# Editing an antibody Fv against Microviridae VP5

The starting design was an antibody Fv that sat against a helix of VP5, from an unclassified member of the Microviridae, with CDR-H3 reaching over to a target strand.

Target sequence: MTLEIYAIKDELAGTFGNLMIMNPKVVQRTFKWLTAETEKADCDDKRIYKMGIYDNETGQIQSQTPELVYNMEQEKKAMEEK

Starting design: VH: QVQLQESGPGLVKPSETLSLTCTVSGGSVSSGVQLWGWIRQPPGKGLEWIGSIDDDGVTDYNPSLKSRVTISVDTSKNQFSLKMNSMTAADTAVYYCARLPFRPDLYTVGKHTTWFDYWGQGTLVTVSS VL: QSALTQPPSVSGAPGQRVAISCTGSSAVIGPDNSVHWYQQLPRTAPKLLIYGNDKLPSGVPDRFSGSQSGTSASLVITGLQPEDEADYFCQSLESSEVYIVFGTGTKVTVL

Folding the sequences together gives this model.
């Protein structure tokens, strides 16, 4: 199965956190869950990037230039304004 | 506590569409990140998952039923619904609605799991002319 | 045919131990899947009995226990009581297509 690799970037610090290796079918729901479970202040300056793919049958990792896919700060604000 | 209640007709004619509604009380269909599901059980037989929906309207369906099933959510009525087309005698069953918590594991490679923590009491649907 | 197989029935006398197996392929039971169990008393809805292989919800007696090893899961009832007479279903999530699978069901009879 081809899995997807993500990391949260602290845009203020300019650093990426731990890698998250995820089933592509639940990625967006997982980011929504993570943002909902994270305090507002901890969502500030946080964005999630796709870093590559991992094939768990062959053991192959294919990296990519980090691609912004989810803005935790913006989504947290939207959740709290509803 | 969260409670679920199925409602809809108990009798459906062959080839017609089943329409069921699940009303959620003691909680909101849009609170938190959760899924809402439909399961059926033919009399004297086992359980079959039909499909699930989250509060954003994203659905997952049993591949064997997908071509004739639609699940929807109505947050204003605190309800979610099942439509199943082209009913036959083989579709006679007790239909349950249920809640599925979403609990991802961010640090276990590819792992996630879900279960049914609250169930409605079920409603018998008979397909007969 | 279900991807999760259980024995059709098991029986025991009050106070005895019974075990219910749930077996499948590595796609439905393995290190990346958890097995959940439901009790269904006669003419009632199923009720969550065990989740995450071995965790008991509040209100479930500790004479119920679960485990998972390889491509098999097990539900064990120790100190069997007359009220434990019910149907029991295992459930997992197929990992690649992300769909829910129930076991074939096991009727427990208390002698």
């Amino acid at each position: 199965m081809t899995l997807e690799i993500y990391a949260i970037k602290d845009e203020l610090a300019g650093t990426f956190g731990n890698l998250m290796i995820m089933n592509p079918k639940v990625v967006q729901r997982t980011f929504k869950w993570l943002t909902a479970e994270t305090e507002k202040a901890d969502c500030d300056d946080k964005r999630i990037y796709k870093m590559g793919i991992y094939d768990n049958e062959t053991g192959q990792i294919q990296s990519q230039t980090p691609e912004l896919v989810y803005n935790m700060e913006q989504e947290k604000k939207a959740m709290e304004e509803k | 506590q969260v409670q679920l209640q199925e409602s809809g007709p108990g009798l459906v004619k062959p080839s017609e569409t089943l329409s069921l509604t699940c009303t959620v009380s003691g909680g909101s269909v849009s609170s938190g990140v959760q899924l809402w599901g439909w399961i059926r059980q033919p009399p004297g037989k086992g359980l079959e998952w039909i499909g699930s929906i989250d509060d954003d309207g994203v659905t997952d369906y049993n591949p064997s039923l997908k071509s004739r099933v639609t699940i929807s959510v109505d947050t204003s009525k605190n309800q979610f619904s099942l439509k199943m087309n082209s009913m036959t005698a083989a579709d006679t069953a007790v239909y349950y609605c249920a809640r599925l918590p979403f609990r991802p594991d961010l640090y276990t490679v590819g792992k996630h799991t879900t279960w049914f923590d609250y169930w409605g009491q079920g409603t018998l649907v008979t397909v007969s002319s | 045919q279900s991807a999760l197989t259980q024995p059709p029935s098991v029986s025991g006398a009050p106070g005895q131990r019974v075990a219910i197996s749930c077996t499948g392929s590595s796609a439905v039971i393995g290190p990346d899947n958890s097995v959940h169990w439901y009790q269904q008393l006669p003419r009632t809805a199923p009720k969550l009995l065990i989740y995450g292989n071995d965790k008991l919800p509040s209100g479930v007696p500790d004479r119920f226990s679960g485990s998972q090893s390889g491509t098999s899961a097990s539900l064990v009832i120790t100190g069997l009581q007359p009220e434990d007479e019910a149907d029991y279903f295992c459930q997992s999530l197929e990992s690649s297509e992300v769909y829910i699978v129930f076991g074939t069901g096991t009727k427990v009879t208390v002698l």

Residues are numbered sequentially along each chain, not by an antibody scheme. All structures and binding effects here are predictions and may be mistaken.

Heavy-chain Phe102 lay against target Val26, Arg29, Thr30 and Trp33, while heavy-chain Gly110 made a backbone hydrogen bond with target Ile21. Salt bridges joined heavy-chain Asp54 and Asp60 to target Arg29, heavy-chain Asp55 and Asp56 to target Lys32, and light-chain Glu97 to target Lys25.

## Step 1: glutamate in place of light-chain Ser96

Ser96, in CDR-L3, only grazed target Met1 and Lys25. Glutamate was predicted to be tolerated, without advantage, and was not kept. It rested against Met1, and light-chain Val98 reached target Val26, but these contacts apparently added little.

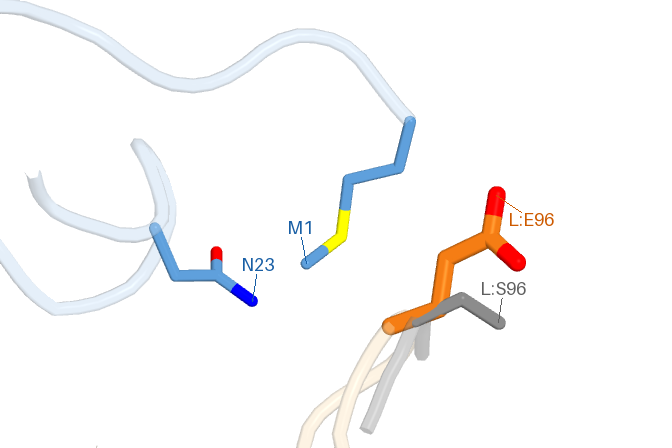
Glutamate (orange) in place of light-chain Ser96 (gray), with target Met1 and Asn23 in blue. Here and below, any dashes link polar atoms that lie close in one sampled model; only those that persist from model to model count as bonds in the text.

## Step 2: asparagine in place of heavy-chain Gly110

Gly110 tied the CDR-H3 backbone to that of target Ile21. Asparagine left predicted binding about the same, so the starting design remained the current lead. The new residue brushed target Met1, Leu3, Asn23 and Asn56 but lost the hydrogen bond, and heavy-chain Val109 left target Tyr54. A new contact between light-chain Val98 and target Val26 may have compensated.

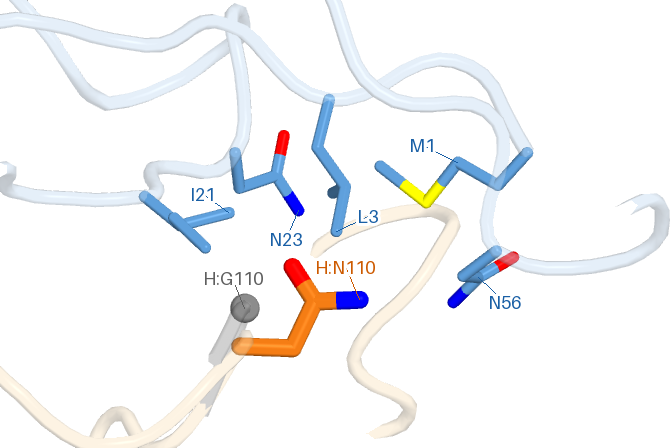
Asparagine in place of heavy-chain Gly110, with target Met1, Leu3, Ile21, Asn23 and Asn56.

## Step 3: asparagine in place of heavy-chain Asp105

Asp105, in CDR-H3, had no consistent contact with VP5. The asparagine variant was a far better predicted binder and became the current lead.

Asn105 did not engage the target either. Elsewhere, heavy-chain Val58 gained a backbone hydrogen bond to target Arg29 as heavy-chain Leu35 lost touch with it, which hardly explains so large a change. Asparagine keeps aspartate's shape without its charge, so it may have altered the loop's conformation or eased an electrostatic cost.

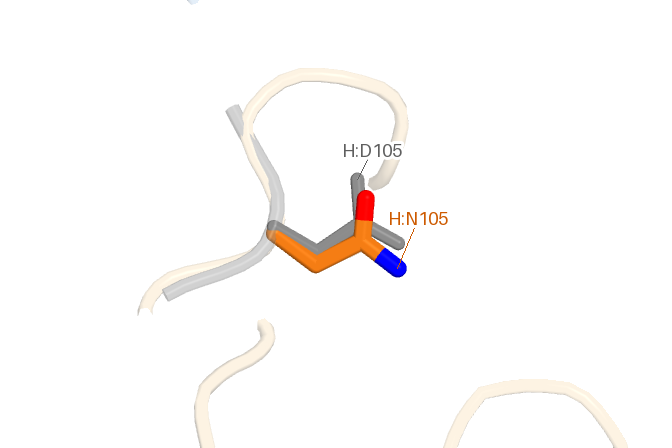
Asparagine in place of heavy-chain Asp105, with no target residue near enough to draw.

## Step 4: alanine in place of heavy-chain Gly32, leucine and glutamate in place of light-chain Ser95 and Ser96

Gly32, in CDR-H1, had no regular target partner, while both serines in the current lead made backbone hydrogen bonds to target Asn23. The combination was predicted to destabilize the complex greatly and was dropped.

Leu95 kept its bond, Glu96 traded its own for contact with target Met1, and Ala32 skimmed target Lys32, Ala36 and Met79. Among other shifts, heavy-chain Val33 left target Lys32 and heavy-chain Phe102 left target Val26. No single edit could be blamed.

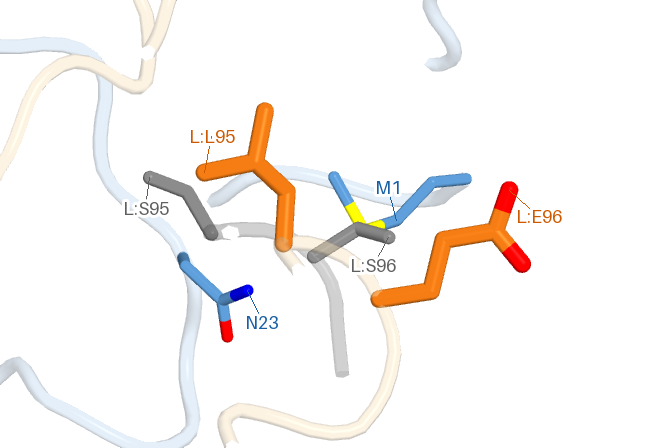
Leucine and glutamate in place of light-chain Ser95 and Ser96, with target Met1 and Asn23.

## Step 5: asparagine and glutamine in place of heavy-chain Arg103 and Gly110, aspartate in place of light-chain Ser95

Arg103 leaned on target Trp33, Gly110 bonded to target Ile21, and Ser95 to target Asn23. Replacing them gave a much poorer predicted binder, which was discarded. Those interactions all disappeared, leaving Gln110 in faint contact with target Met22 and Asn23. The losses may have been cumulative.

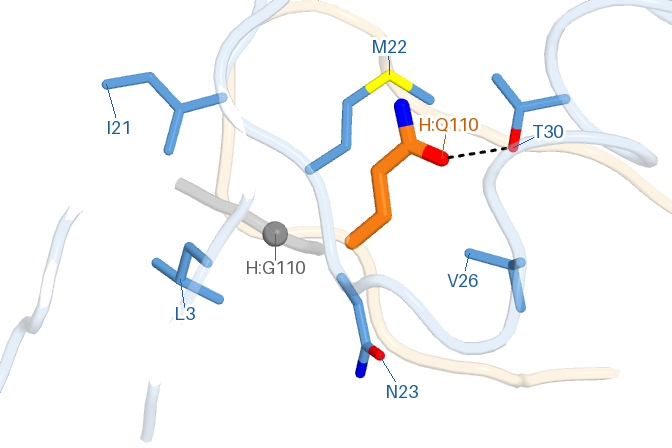
Glutamine in place of heavy-chain Gly110, with target residues including Ile21, Met22 and Asn23.

## Step 6: methionine and glutamate in place of heavy-chain Phe102 and Arg103, tyrosine in place of light-chain Glu97

Phe102 covered the target helix, Arg103 touched its Trp33, and Glu97 paired with target Lys25. These edits were predicted to be severely damaging and were not kept. No reliable bound arrangement emerged, so losing an aromatic ring and a salt bridge is only a plausible explanation.

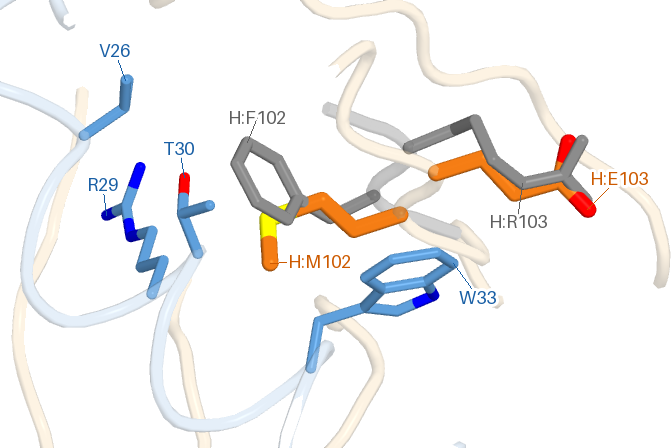
Methionine and glutamate in place of heavy-chain Phe102 and Arg103, with target Val26, Arg29, Thr30 and Trp33.

## Step 7: alanine in place of heavy-chain Gly32

Gly32, which made no lasting target contact, was now changed alone. The result was a far poorer predicted binder, and the current lead stood. Ala32 met target Lys32, heavy-chain Val33 lost that lysine, and heavy-chain Leu35 regained target Arg29. The methyl group may have shifted CDR-H1 unfavorably with these particular neighbors, though the contacts do not explain the size of the loss.

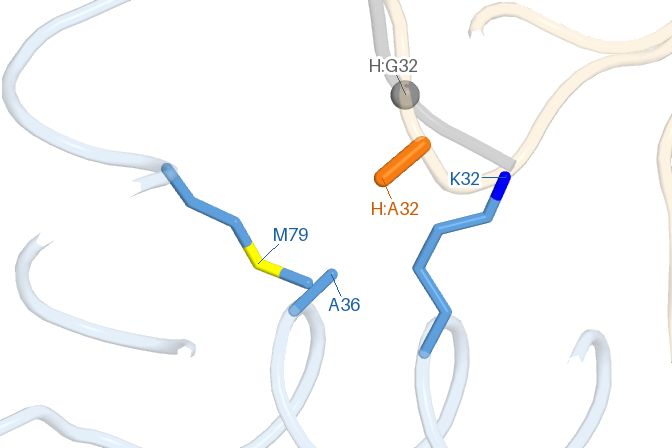
Alanine in place of heavy-chain Gly32, with target Lys32, Ala36 and Met79.

## Step 8: threonine and tyrosine in place of heavy-chain Val58 and His112, aspartate in place of light-chain Ser34

Val58 made a backbone hydrogen bond to target Arg29, His112 lay against target Val26, and Ser34 had no settled partner. Strong destabilization was predicted, and the set was dropped. Thr58 lost the bond and only brushed Arg29, which may have contributed. Tyr112 still met Val26, and Asp34 remained unengaged.

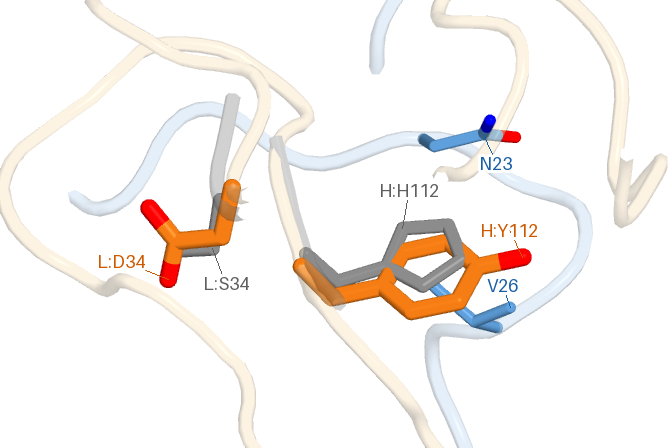
Tyrosine in place of heavy-chain His112 and aspartate in place of light-chain Ser34, with target Asn23 and Val26.

## Step 9: tyrosine in place of heavy-chain His112

His112, the CDR-H3 neighbor of target Val26, was edited by itself. Tyrosine was predicted to be very damaging and was rejected. It preserved the Val26 contact, but heavy-chain Val58 lost its bond to target Arg29. Perhaps the larger ring changed how the Fv was seated.

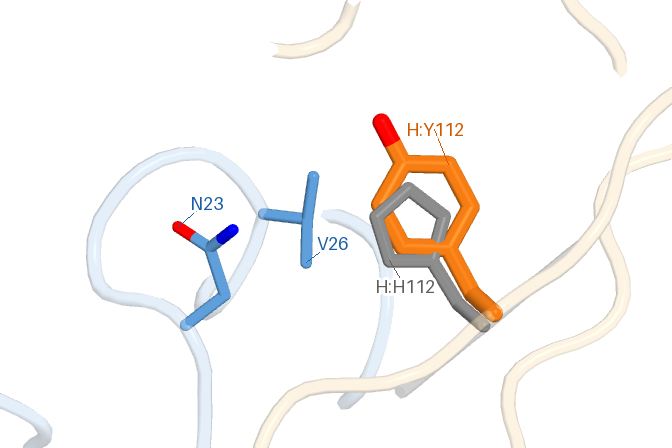
Tyrosine in place of heavy-chain His112, with target Asn23 and Val26.

## Step 10: leucine in place of heavy-chain Phe102

Phe102 spanned target Val26, Arg29, Thr30 and Trp33. Leucine made a much poorer predicted binder and was not kept. The Fv could no longer be placed on VP5 with confidence. Hydrophobicity alone was apparently insufficient, and this helical face may need the breadth of a flat ring.

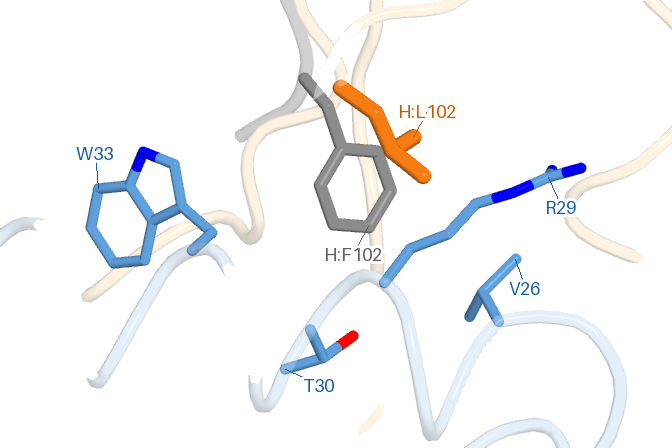
Leucine in place of heavy-chain Phe102, with target Val26, Arg29, Thr30 and Trp33.

## Step 11: arginine in place of light-chain Ser96

Ser96 held a backbone hydrogen bond to target Asn23. Arginine was predicted to destabilize the complex sharply, so serine stayed. Arg96 kept the bond, touched target Met1 and formed a salt bridge with target Glu57. However, target Arg29 lost its packing with heavy-chain Asp54 and its bond with heavy-chain Val58, which may have outweighed the local gains.

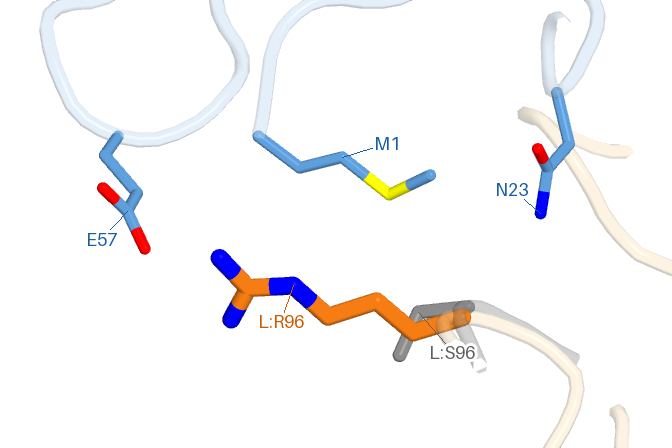
Arginine in place of light-chain Ser96, with target Met1, Asn23 and Glu57.

## Step 12: tyrosine in place of heavy-chain Asp54

Asp54, in CDR-H2, sat against target Arg29 in a salt bridge. Tyrosine was predicted to be highly damaging and was discarded. Its ring touched target Arg29 and Lys32 but offered neither a countercharge, the likely problem. Heavy-chain Asp56 also lost its bridge to Lys32, and heavy-chain Val33 came away from target Lys32 and Trp33.

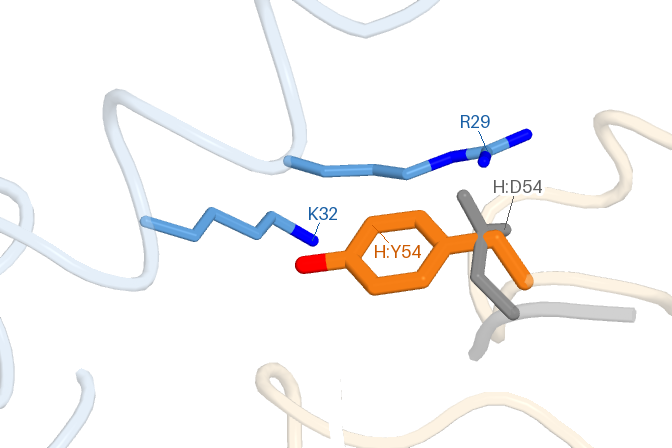
Tyrosine in place of heavy-chain Asp54, with target Arg29 and Lys32.

## Step 13: isoleucine, alanine and threonine in place of heavy-chain Ser30, Gly32 and Val33

In CDR-H1, Ser30 grazed target Lys82, Gly32 had no regular partner, and Val33 rested on target Lys32 and Trp33. Together the edits were predicted to be advantageous, and this design became the current lead.

Ala32 took over Lys32, Thr33 met target Trp33 and Glu37, and heavy-chain Leu35 regained target Arg29. Ile30 made no consistent contact. Alanine alone had been damaging, so its effect seemed to depend on its neighbors. Threonine, valine's shape with a hydroxyl, may suit the polar edge near Glu37, but its contribution was not isolated.

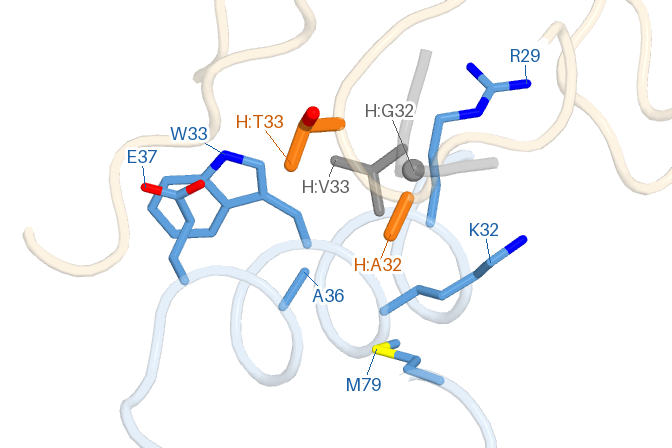
Alanine and threonine in place of heavy-chain Gly32 and Val33, with target residues including Lys32, Trp33 and Glu37.

## Step 14: glutamine, tyrosine and glutamine in place of heavy-chain Ala32, Thr33 and Leu35

Ala32 touched target Lys32, Thr33 touched target Trp33 and Glu37, and Leu35 touched target Arg29. The variant was a far poorer predicted binder and was set aside. It yielded no trustworthy binding geometry. Bulkier residues may have crowded the helix.

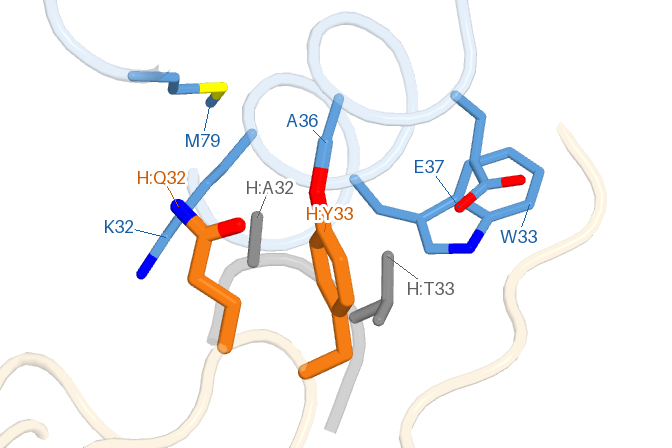
Glutamine and tyrosine in place of heavy-chain Ala32 and Thr33, with target residues including Lys32, Trp33 and Glu37.

## Step 15: asparagine in place of heavy-chain Gly110

Gly110 still bonded to the backbone of target Ile21. This time asparagine was predicted to destabilize the complex greatly, and glycine stayed. Asn110 bonded to target Asn23 instead, heavy-chain Val109 reached target Leu3, and heavy-chain Phe102 lost target Val26. That disturbance of Phe102, absent in step 2, might explain why a once tolerated edit became costly.

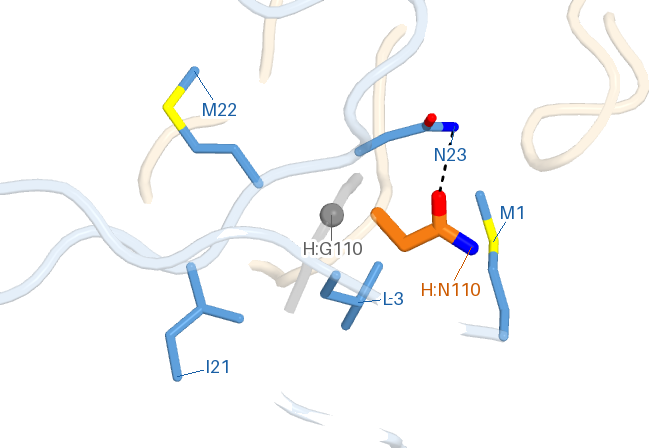
Asparagine in place of heavy-chain Gly110, with target Met1, Leu3, Ile21, Met22 and Asn23.

## Step 16: tyrosine in place of heavy-chain His112

His112 still lay against target Val26. Tyrosine gave a poorer predicted binder and was not kept. The Val26 contact survived and heavy-chain Val109 gained target Leu3, but heavy-chain Phe102 lost target Val26 and Thr30. As in step 9, the larger ring seemed to unsettle contacts elsewhere.

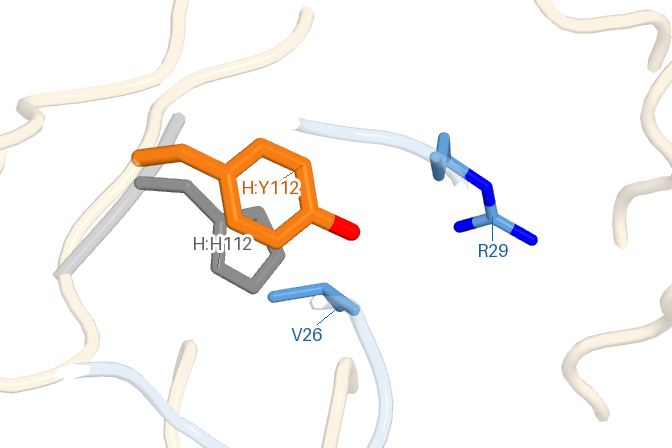
Tyrosine in place of heavy-chain His112, with target Val26 and Arg29.

## The final design and what VP5 wants

The best design came from step 13 and carried heavy-chain Ile30, Ala32, Thr33 and Asn105. It was a far better predicted binder than the start, with a confidently modelled interface.

Final design: VH: QVQLQESGPGLVKPSETLSLTCTVSGGSVISATQLWGWIRQPPGKGLEWIGSIDDDGVTDYNPSLKSRVTISVDTSKNQFSLKMNSMTAADTAVYYCARLPFRPNLYTVGKHTTWFDYWGQGTLVTVSS VL: QSALTQPPSVSGAPGQRVAISCTGSSAVIGPDNSVHWYQQLPRTAPKLLIYGNDKLPSGVPDRFSGSQSGTSASLVITGLQPEDEADYFCQSLESSEVYIVFGTGTKVTVL

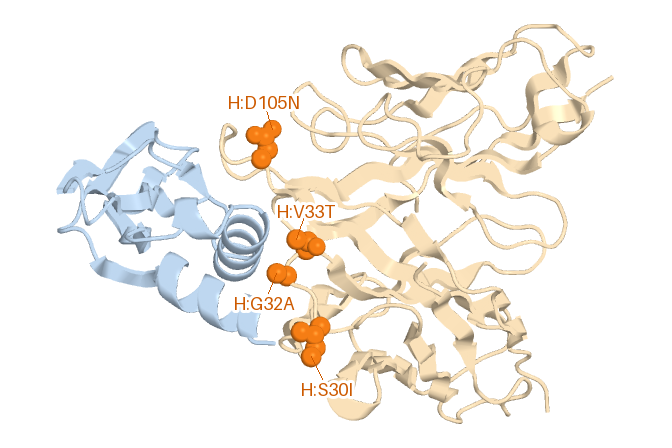
The final complex, with VP5 pale blue, the Fv pale orange and the changed side chains as orange spheres.

The predictions favor phenylalanine at heavy-chain 102, across the target helix, and acidic partners for the target's basic residues: heavy-chain Asp54 and Asp60 for Arg29, heavy-chain Asp55 and Asp56 for Lys32, and light-chain Glu97 for Lys25. Of those acids, only Asp54 was tested alone. In CDR-H3 they favor neutral asparagine at 105, glycine at 110 against the target strand, and histidine at 112. In CDR-H1 they favor Ile30 with compact Ala32 and Thr33, taken as a set.

They argue against leucine at heavy-chain 102, tyrosine at heavy-chain 54 or 112, arginine at light-chain 96, and heavy-chain Ala32 on its own. More broadly, they disfavor new peripheral contacts that loosen the hold on the target helix around Val26 and Arg29.